Biochemist: How does a small helical binder grip a site that mixes greasy methionine, proline and tyrosine side chains with acidic ones that prefer water? The target is a DUF7344 domain-containing protein from Halobacteriales.

Its sequence is: MKNGVADGRADDSRAVPSPRDSESEAPPLSEDNLFDALSSKRGRYVLLALRRADGPVEIDDLVETVASWETGKPIDLVSQDHRKRVLTSLRHSQLPKLAMMGLIEYDETTVERDSYAEQADPYLDIAAARDQNVDL

The starting 65-residue minibinder is: SNEDYIRRSAEALRREAASSPYAARLYENVLRKFVRKYRRGRVSFDFMADQPGLPREEAERVVAQ

Predicted complex (target, then binder):
Amino acid sequence: MKNGVADGRADDSRAVPSPRDSESEAPPLSEDNLFDALSSKRGRYVLLALRRADGPVEIDDLVETVASWETGKPIDLVSQDHRKRVLTSLRHSQLPKLAMMGLIEYDETTVERDSYAEQADPYLDIAAARDQNVDL
Amino acid sequence: SNEDYIRRSAEALRREAASSPYAARLYENVLRKFVRKYRRGRVSFDFMADQPGLPREEAERVVAQ
Repeated sequence: MKNGVADGRADDSRAVPSPRDSESEAPPLSEDNLFDALSSKRGRYVLLALRRADGPVEIDDLVETVASWETGKPIDLVSQDHRKRVLTSLRHSQLPKLAMMGLIEYDETTVERDSYAEQADPYLDIAAARDQNVDL
Repeated sequence: SNEDYIRRSAEALRREAASSPYAARLYENVLRKFVRKYRRGRVSFDFMADQPGLPREEAERVVAQ
């Protein structure tokens, strides 16, 4: 015995806006958002470093890896000033942005991949191939 | 430059969340994850509230509920 059938906005003539098929905003990570997240070289290096580590990474180790890749220098040749600049940039720009896209999560000391990170992997592979020339 | 950049980023995200349910859902998901970490003792409140996408007042509101 059910009733309260409210008169939905039935409309008569429009076969269109099928109610549930239109673009429901389901997934948080669209291709546009993904490409935006990947537009930063430093952000791509974060994602690559986390994928290589396969687990949580200490932020200080992440900074060393990113700074080494950005400069092409071994970790022990990267200056402390550069490391501080990378740490500041990660904490204020790349980490929050990547977290907003569901690609990573982080706390005061560690970073790790989050639920949508695997969606970025095919695109990271393409970008990394263009970013990793033979080092000779 | 640094603090201004962070404030502008947080303001842009809040403004976008106000205009889009999709952005609002992303914002809430990140906030929820940080609140969970705070409650487990993995982040301090000040750390959580200083994140560019998580303004302090919203962090206070969620923690108080």

Structural biologist: It has to cover the nonpolar surface while leaving polar groups with partners. All structures and outcomes here are computed, not measured, with each effect coming from a comparison of predicted interfaces. Each design builds on the best so far, the baseline.

Biochemist: What do V30H and K37R do in the binder's second helix?

Structural biologist: Predicted binding is weaker. V30 originally rests on target M100, while K37 forms a salt bridge with target E105. Histidine may be too polar beside methionine, but the design cannot be placed reliably, and either change could be responsible.

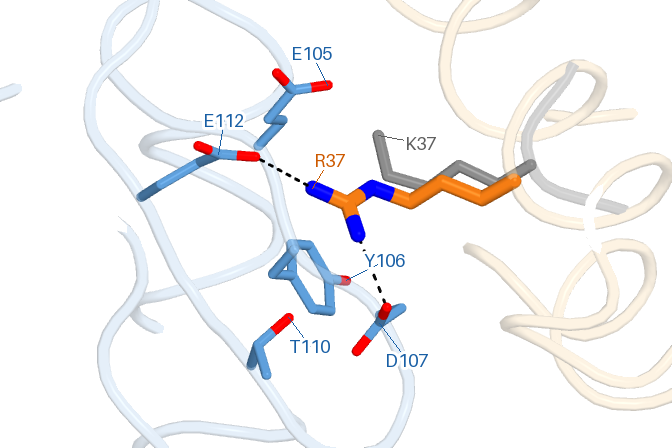
K37R near target E105, Y106 and D107, with the old side chain gray, the new one orange and target residues blue. Dashes in these pictures mark polar contacts in a single prediction; the text follows the consensus of the predictions, so the two can differ.

Biochemist: And K33M, in the same helix?

Structural biologist: It is predicted to weaken binding. K33 pairs with target D114, and methionine has no charge to offer. Losing that salt bridge is the likely cause, though the new arrangement is uncertain.

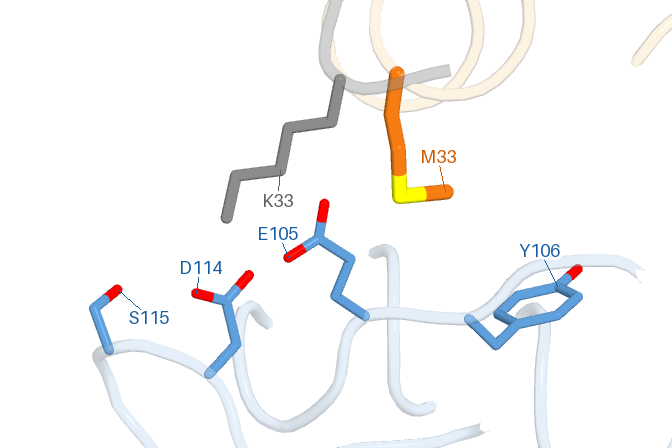
K33M beside target E105, Y106 and D114.

Biochemist: What about L26I with K37R?

Structural biologist: Predicted binding is weaker, so the start remains the baseline. L26, in helix 2, only grazes target M100, and the new contacts are unresolved. Arginine keeps the positive charge but may fit differently; it is never tested alone.

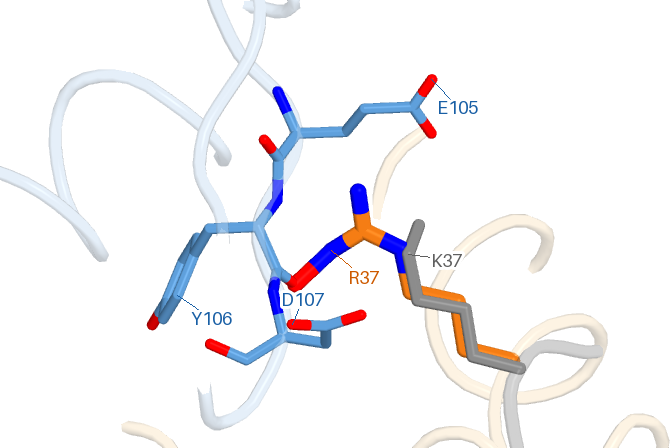
K37R with target E105, Y106 and D107.

Biochemist: How about N2E and E16F in helix 1?

Structural biologist: Together they are predicted to strengthen binding, and both carry forward. Neither old residue has a stable contact. Now E2 hydrogen-bonds to target T88, and F16 lies against target N33, M100 and M101, plausibly because flexible methionines fit well around an aromatic ring. The binder also shifts, letting its Y5 hydrogen-bond to target S89, so the credit cannot be divided.

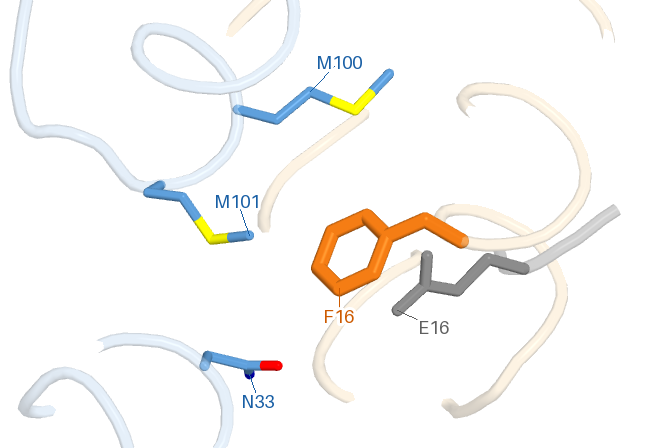
E16F near target N33, M100 and M101, with the old binder overlaid on the new pose.

Biochemist: What happens with L26K and R61Y?

Structural biologist: Predicted binding is weaker. In this baseline, L26 touches target M100 and M101; lysine reaches M100 and Y116, perhaps bringing charge into too greasy a spot. Binder Y22 also loses its hydrogen bond to the target's P28 backbone. Position 61, in helix 4, makes no lasting contact either way.

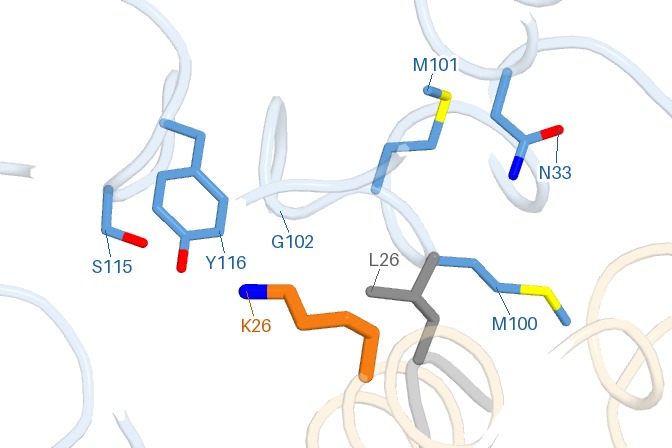
L26K among target M100, M101 and Y116.

Biochemist: And L13Q alone, in helix 1?

Structural biologist: Predicted binding is stronger, making this the baseline. Leucine sits against target P96, K97 and M100, whereas glutamine only brushes H92, S93, P96 and K97. These contacts do not explain the gain.

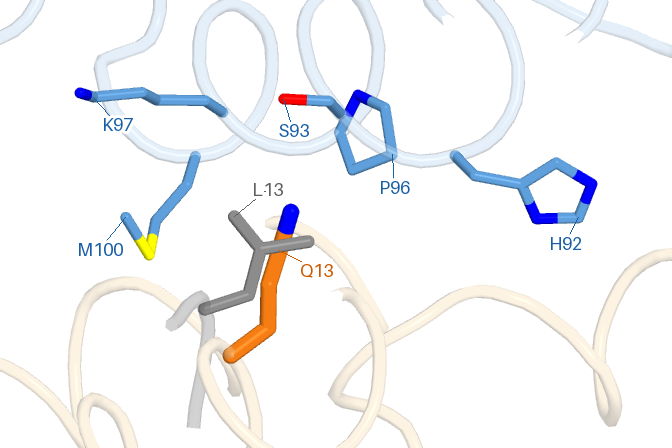
L13Q near target H92, P96, K97 and M100.

Biochemist: What of R25T with Y27I, in helix 2?

Structural biologist: The pair is predicted to weaken binding. T25 gains a contact with target P27, but I27 loses the tyrosine's contact with target M100, and binder Y22 loses its bond to target P28. Isoleucine may lack the necessary reach.

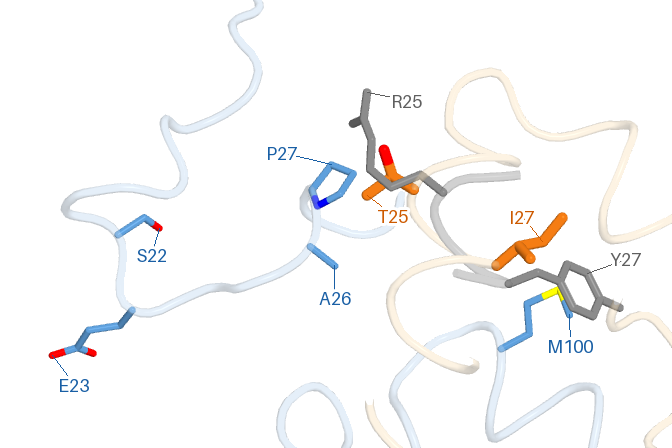
R25T and Y27I with target P27 and M100.

Biochemist: How do E2K and Q51M fare?

Structural biologist: Predicted binding is much weaker. K2 still touches target T88 but loses the hydrogen bond. In helix 3, Q51 hydrogen-bonds to target Y106, while methionine has no consistent contact. Those lost polar partnerships probably outweigh a new bond from binder K37 to the target's Y106 backbone.

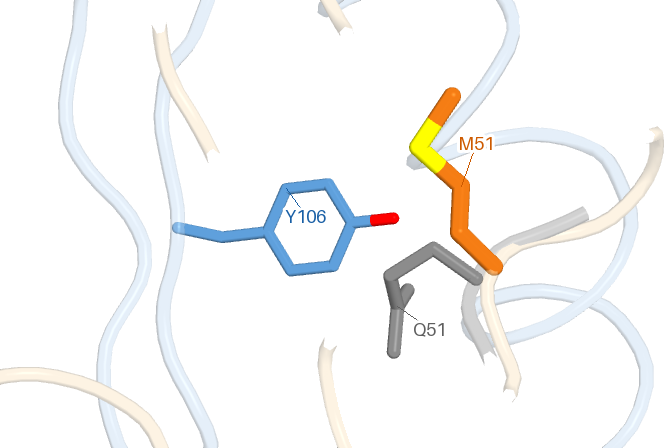
Q51M beside target Y106.

Biochemist: And N29E with F47L?

Structural biologist: They are predicted to weaken binding greatly. N29, in helix 2, has no regular partner, but F47, in helix 3, spans target Y106, D107 and E108. Leucine may cover that stretch poorly, although there is no dependable structure to confirm it.

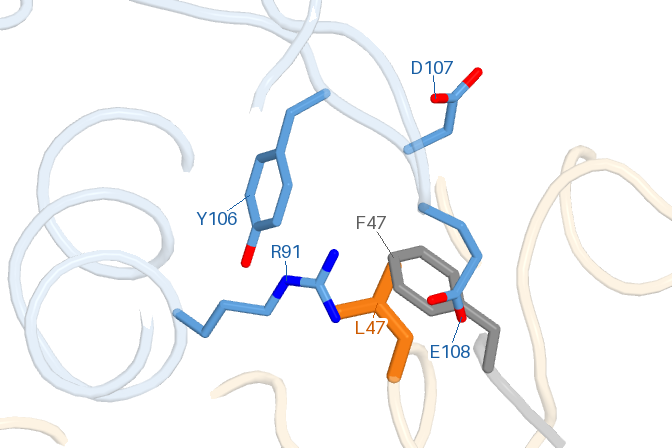
F47L near target Y106, D107 and E108.

Biochemist: Suppose the changes are Y22I and F47Y?

Structural biologist: Predicted binding is weaker. Y22, in helix 2, touches target P27 and hydrogen-bonds to target N33 and the P28 backbone; isoleucine keeps none of this. Y47 bonds to the target's D107 backbone but leaves Y106, and binder S44 loses a bond to target E108. Either change could contribute.

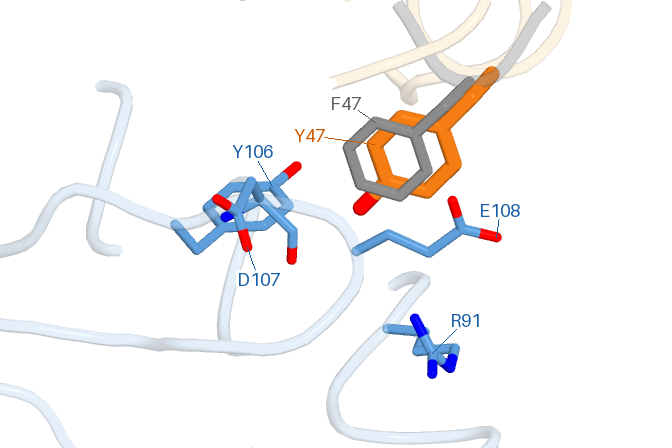
F47Y with target R91, Y106, D107 and E108.

Biochemist: What if F47Y comes with Y5V?

Structural biologist: Then predicted binding is far weaker. Y5, in helix 1, lies against target T88 and hydrogen-bonds to S89, while the small valine merely skims target H92 and S93. Y47 behaves as before, so the larger drop suggests that Y5 matters.

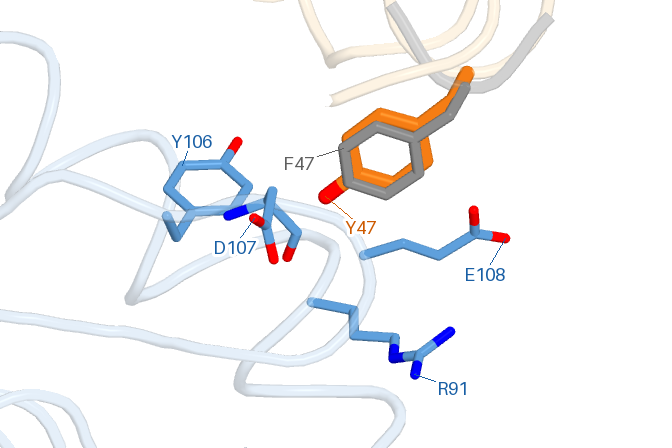
F47Y beside target Y106, D107 and E108.

Biochemist: What comes of I6Y and S44N?

Structural biologist: They are predicted to weaken binding sharply. I6, in helix 1, nestles against target T88 and H92, and loop residue S44 hydrogen-bonds to target E108. Both replacements are larger and might crowd their partners, but their placement is uncertain.

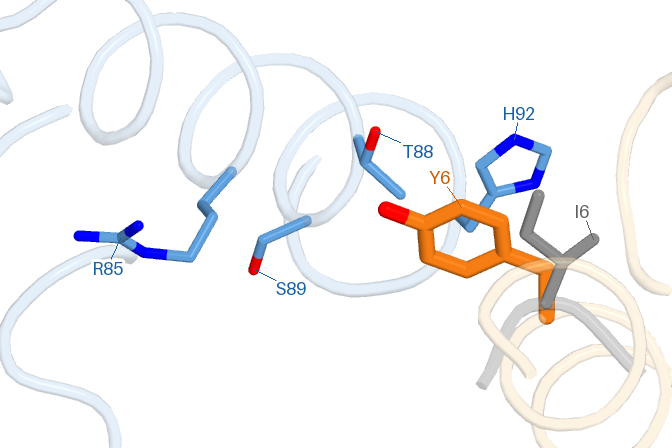
I6Y near target T88, S89 and H92, with the variant overlaid on the earlier pose.

Biochemist: And V43I, in that loop?

Structural biologist: Predicted binding is weaker. Valine touches target D107, and isoleucine reaches E108 as well. Extra hydrocarbon beside two carboxylates may hinder their hydration, so more contact need not help.

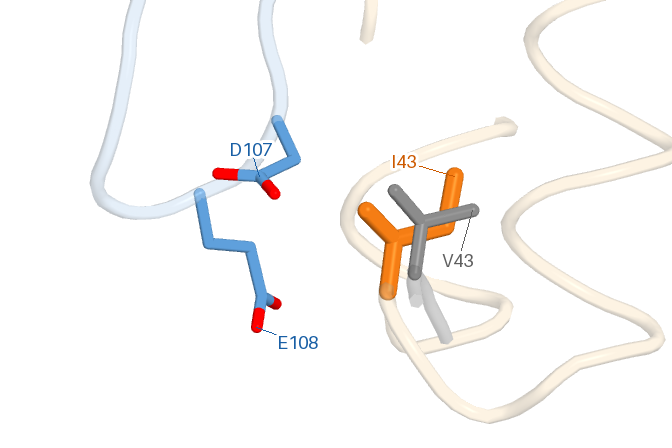
V43I beside target D107 and E108.

Biochemist: How about R25A with P52R?

Structural biologist: Predicted binding is much stronger, and both join the baseline. Neither residue at position 25 holds a contact. P52, in helix 3, rests on target H92 and P96; arginine instead hydrogen-bonds to the P96 backbone, whose carbonyl suits a long donor. The binder shifts too, with its E2 and Y5 engaging target H92 and giving up their bonds to T88 and S89. R52 is a plausible driver, but is not isolated.

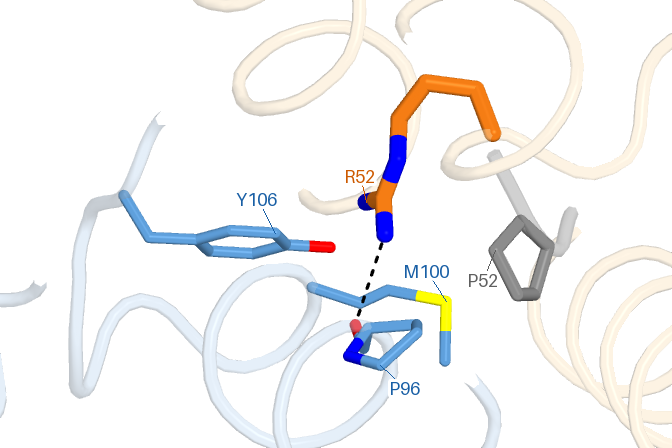
P52R near target P96, M100 and Y106, with the old binder overlaid on the new pose.

Biochemist: What do L26I and R52W do?

Structural biologist: They are predicted to weaken binding substantially. L26 now touches target Y116, and isoleucine adds target L29 and M101. However, W52 loses the bond to target P96, and binder Y22 loses its bond to target P28. The added packing apparently cannot compensate.

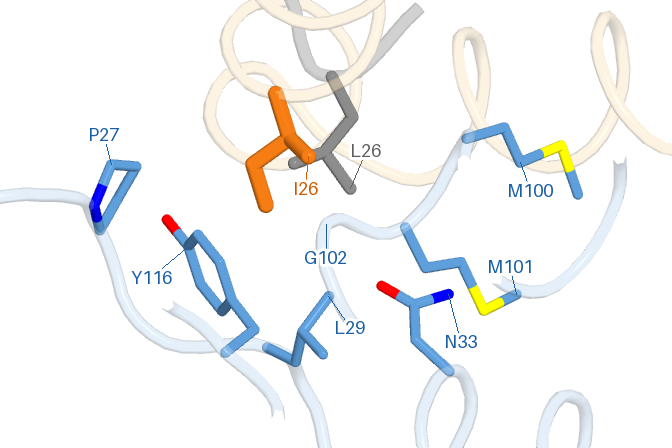
L26I among target L29, M101 and Y116.

Biochemist: And F16W with Q51F?

Structural biologist: Predicted binding is far weaker, with no trustworthy bound arrangement. Tryptophan may be too bulky where F16 meets target N33, M100 and M101. Phenylalanine cannot reproduce Q51's hydrogen bonds to target Y106 and the R91 backbone.

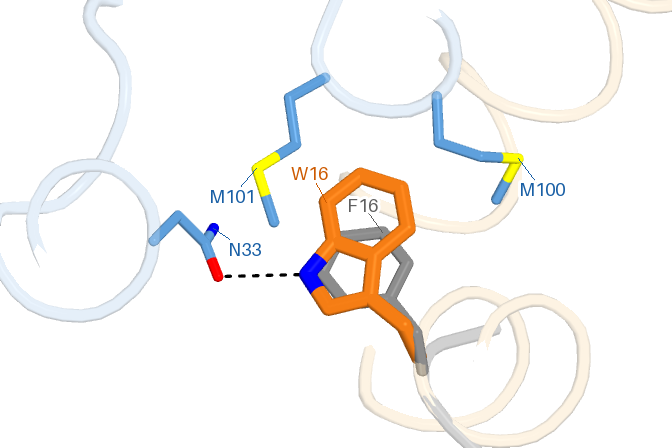
F16W with target N33, M100 and M101.

Biochemist: What does Q13A do?

Structural biologist: It is predicted to weaken binding greatly. In this baseline Q13 lies against target M100; the alanine design cannot be positioned with confidence. Since glutamine also outperforms leucine, this position may favor length combined with a polar tip.

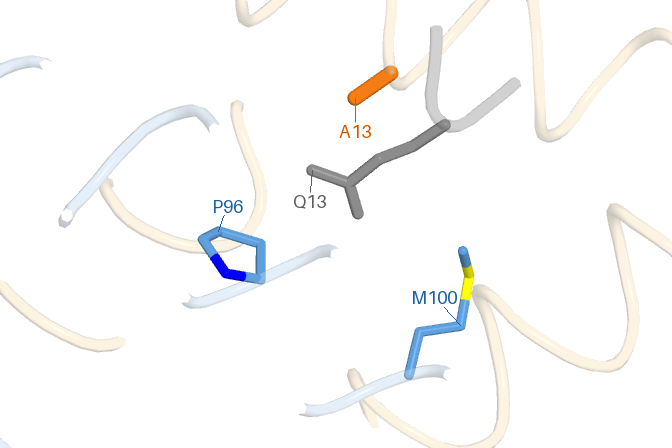
Q13A near target P96 and M100.

Biochemist: Which design is best overall?

Structural biologist: The one carrying N2E, L13Q, E16F, R25A and P52R. Its interface is confidently modelled, and predicted binding is much stronger than at the start.

Its sequence is: SEEDYIRRSAEAQRRFAASSPYAAALYENVLRKFVRKYRRGRVSFDFMADQRGLPREEAERVVAQ

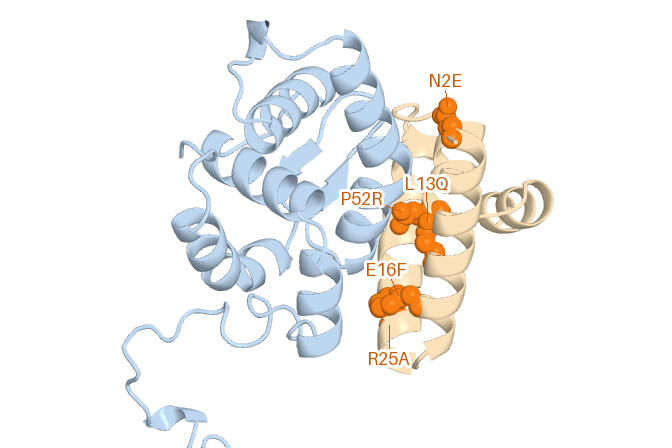
The final complex, with the target pale blue, the binder pale orange and side chains that differ from the start as orange spheres.

Biochemist: So what does this target want from a binder?

Structural biologist: The predictions favor nonpolar cover around target M100, M101 and Y116, supplied by binder F16, L26, Y27 and V30, with glutamine at 13. Binder F34 and F47 cover target Y106, while binder E2, Y5 and I6 meet target H92.

They also favor specific polar partners: binder K33 and K37 for target D114 and E105, and hydrogen bonds from binder Y22, S44, Q51 and R52 to the target's P28 backbone, E108, Y106 and P96 backbone, respectively.

Single changes argue against removing the charge at binder position 33, trimming 13 to alanine or enlarging 43. Paired changes argue, less certainly, against losing the rings at 5, 22, 27 and 47, adding bulk at 6 and 16, or putting nonpolar side chains at 51 and 52.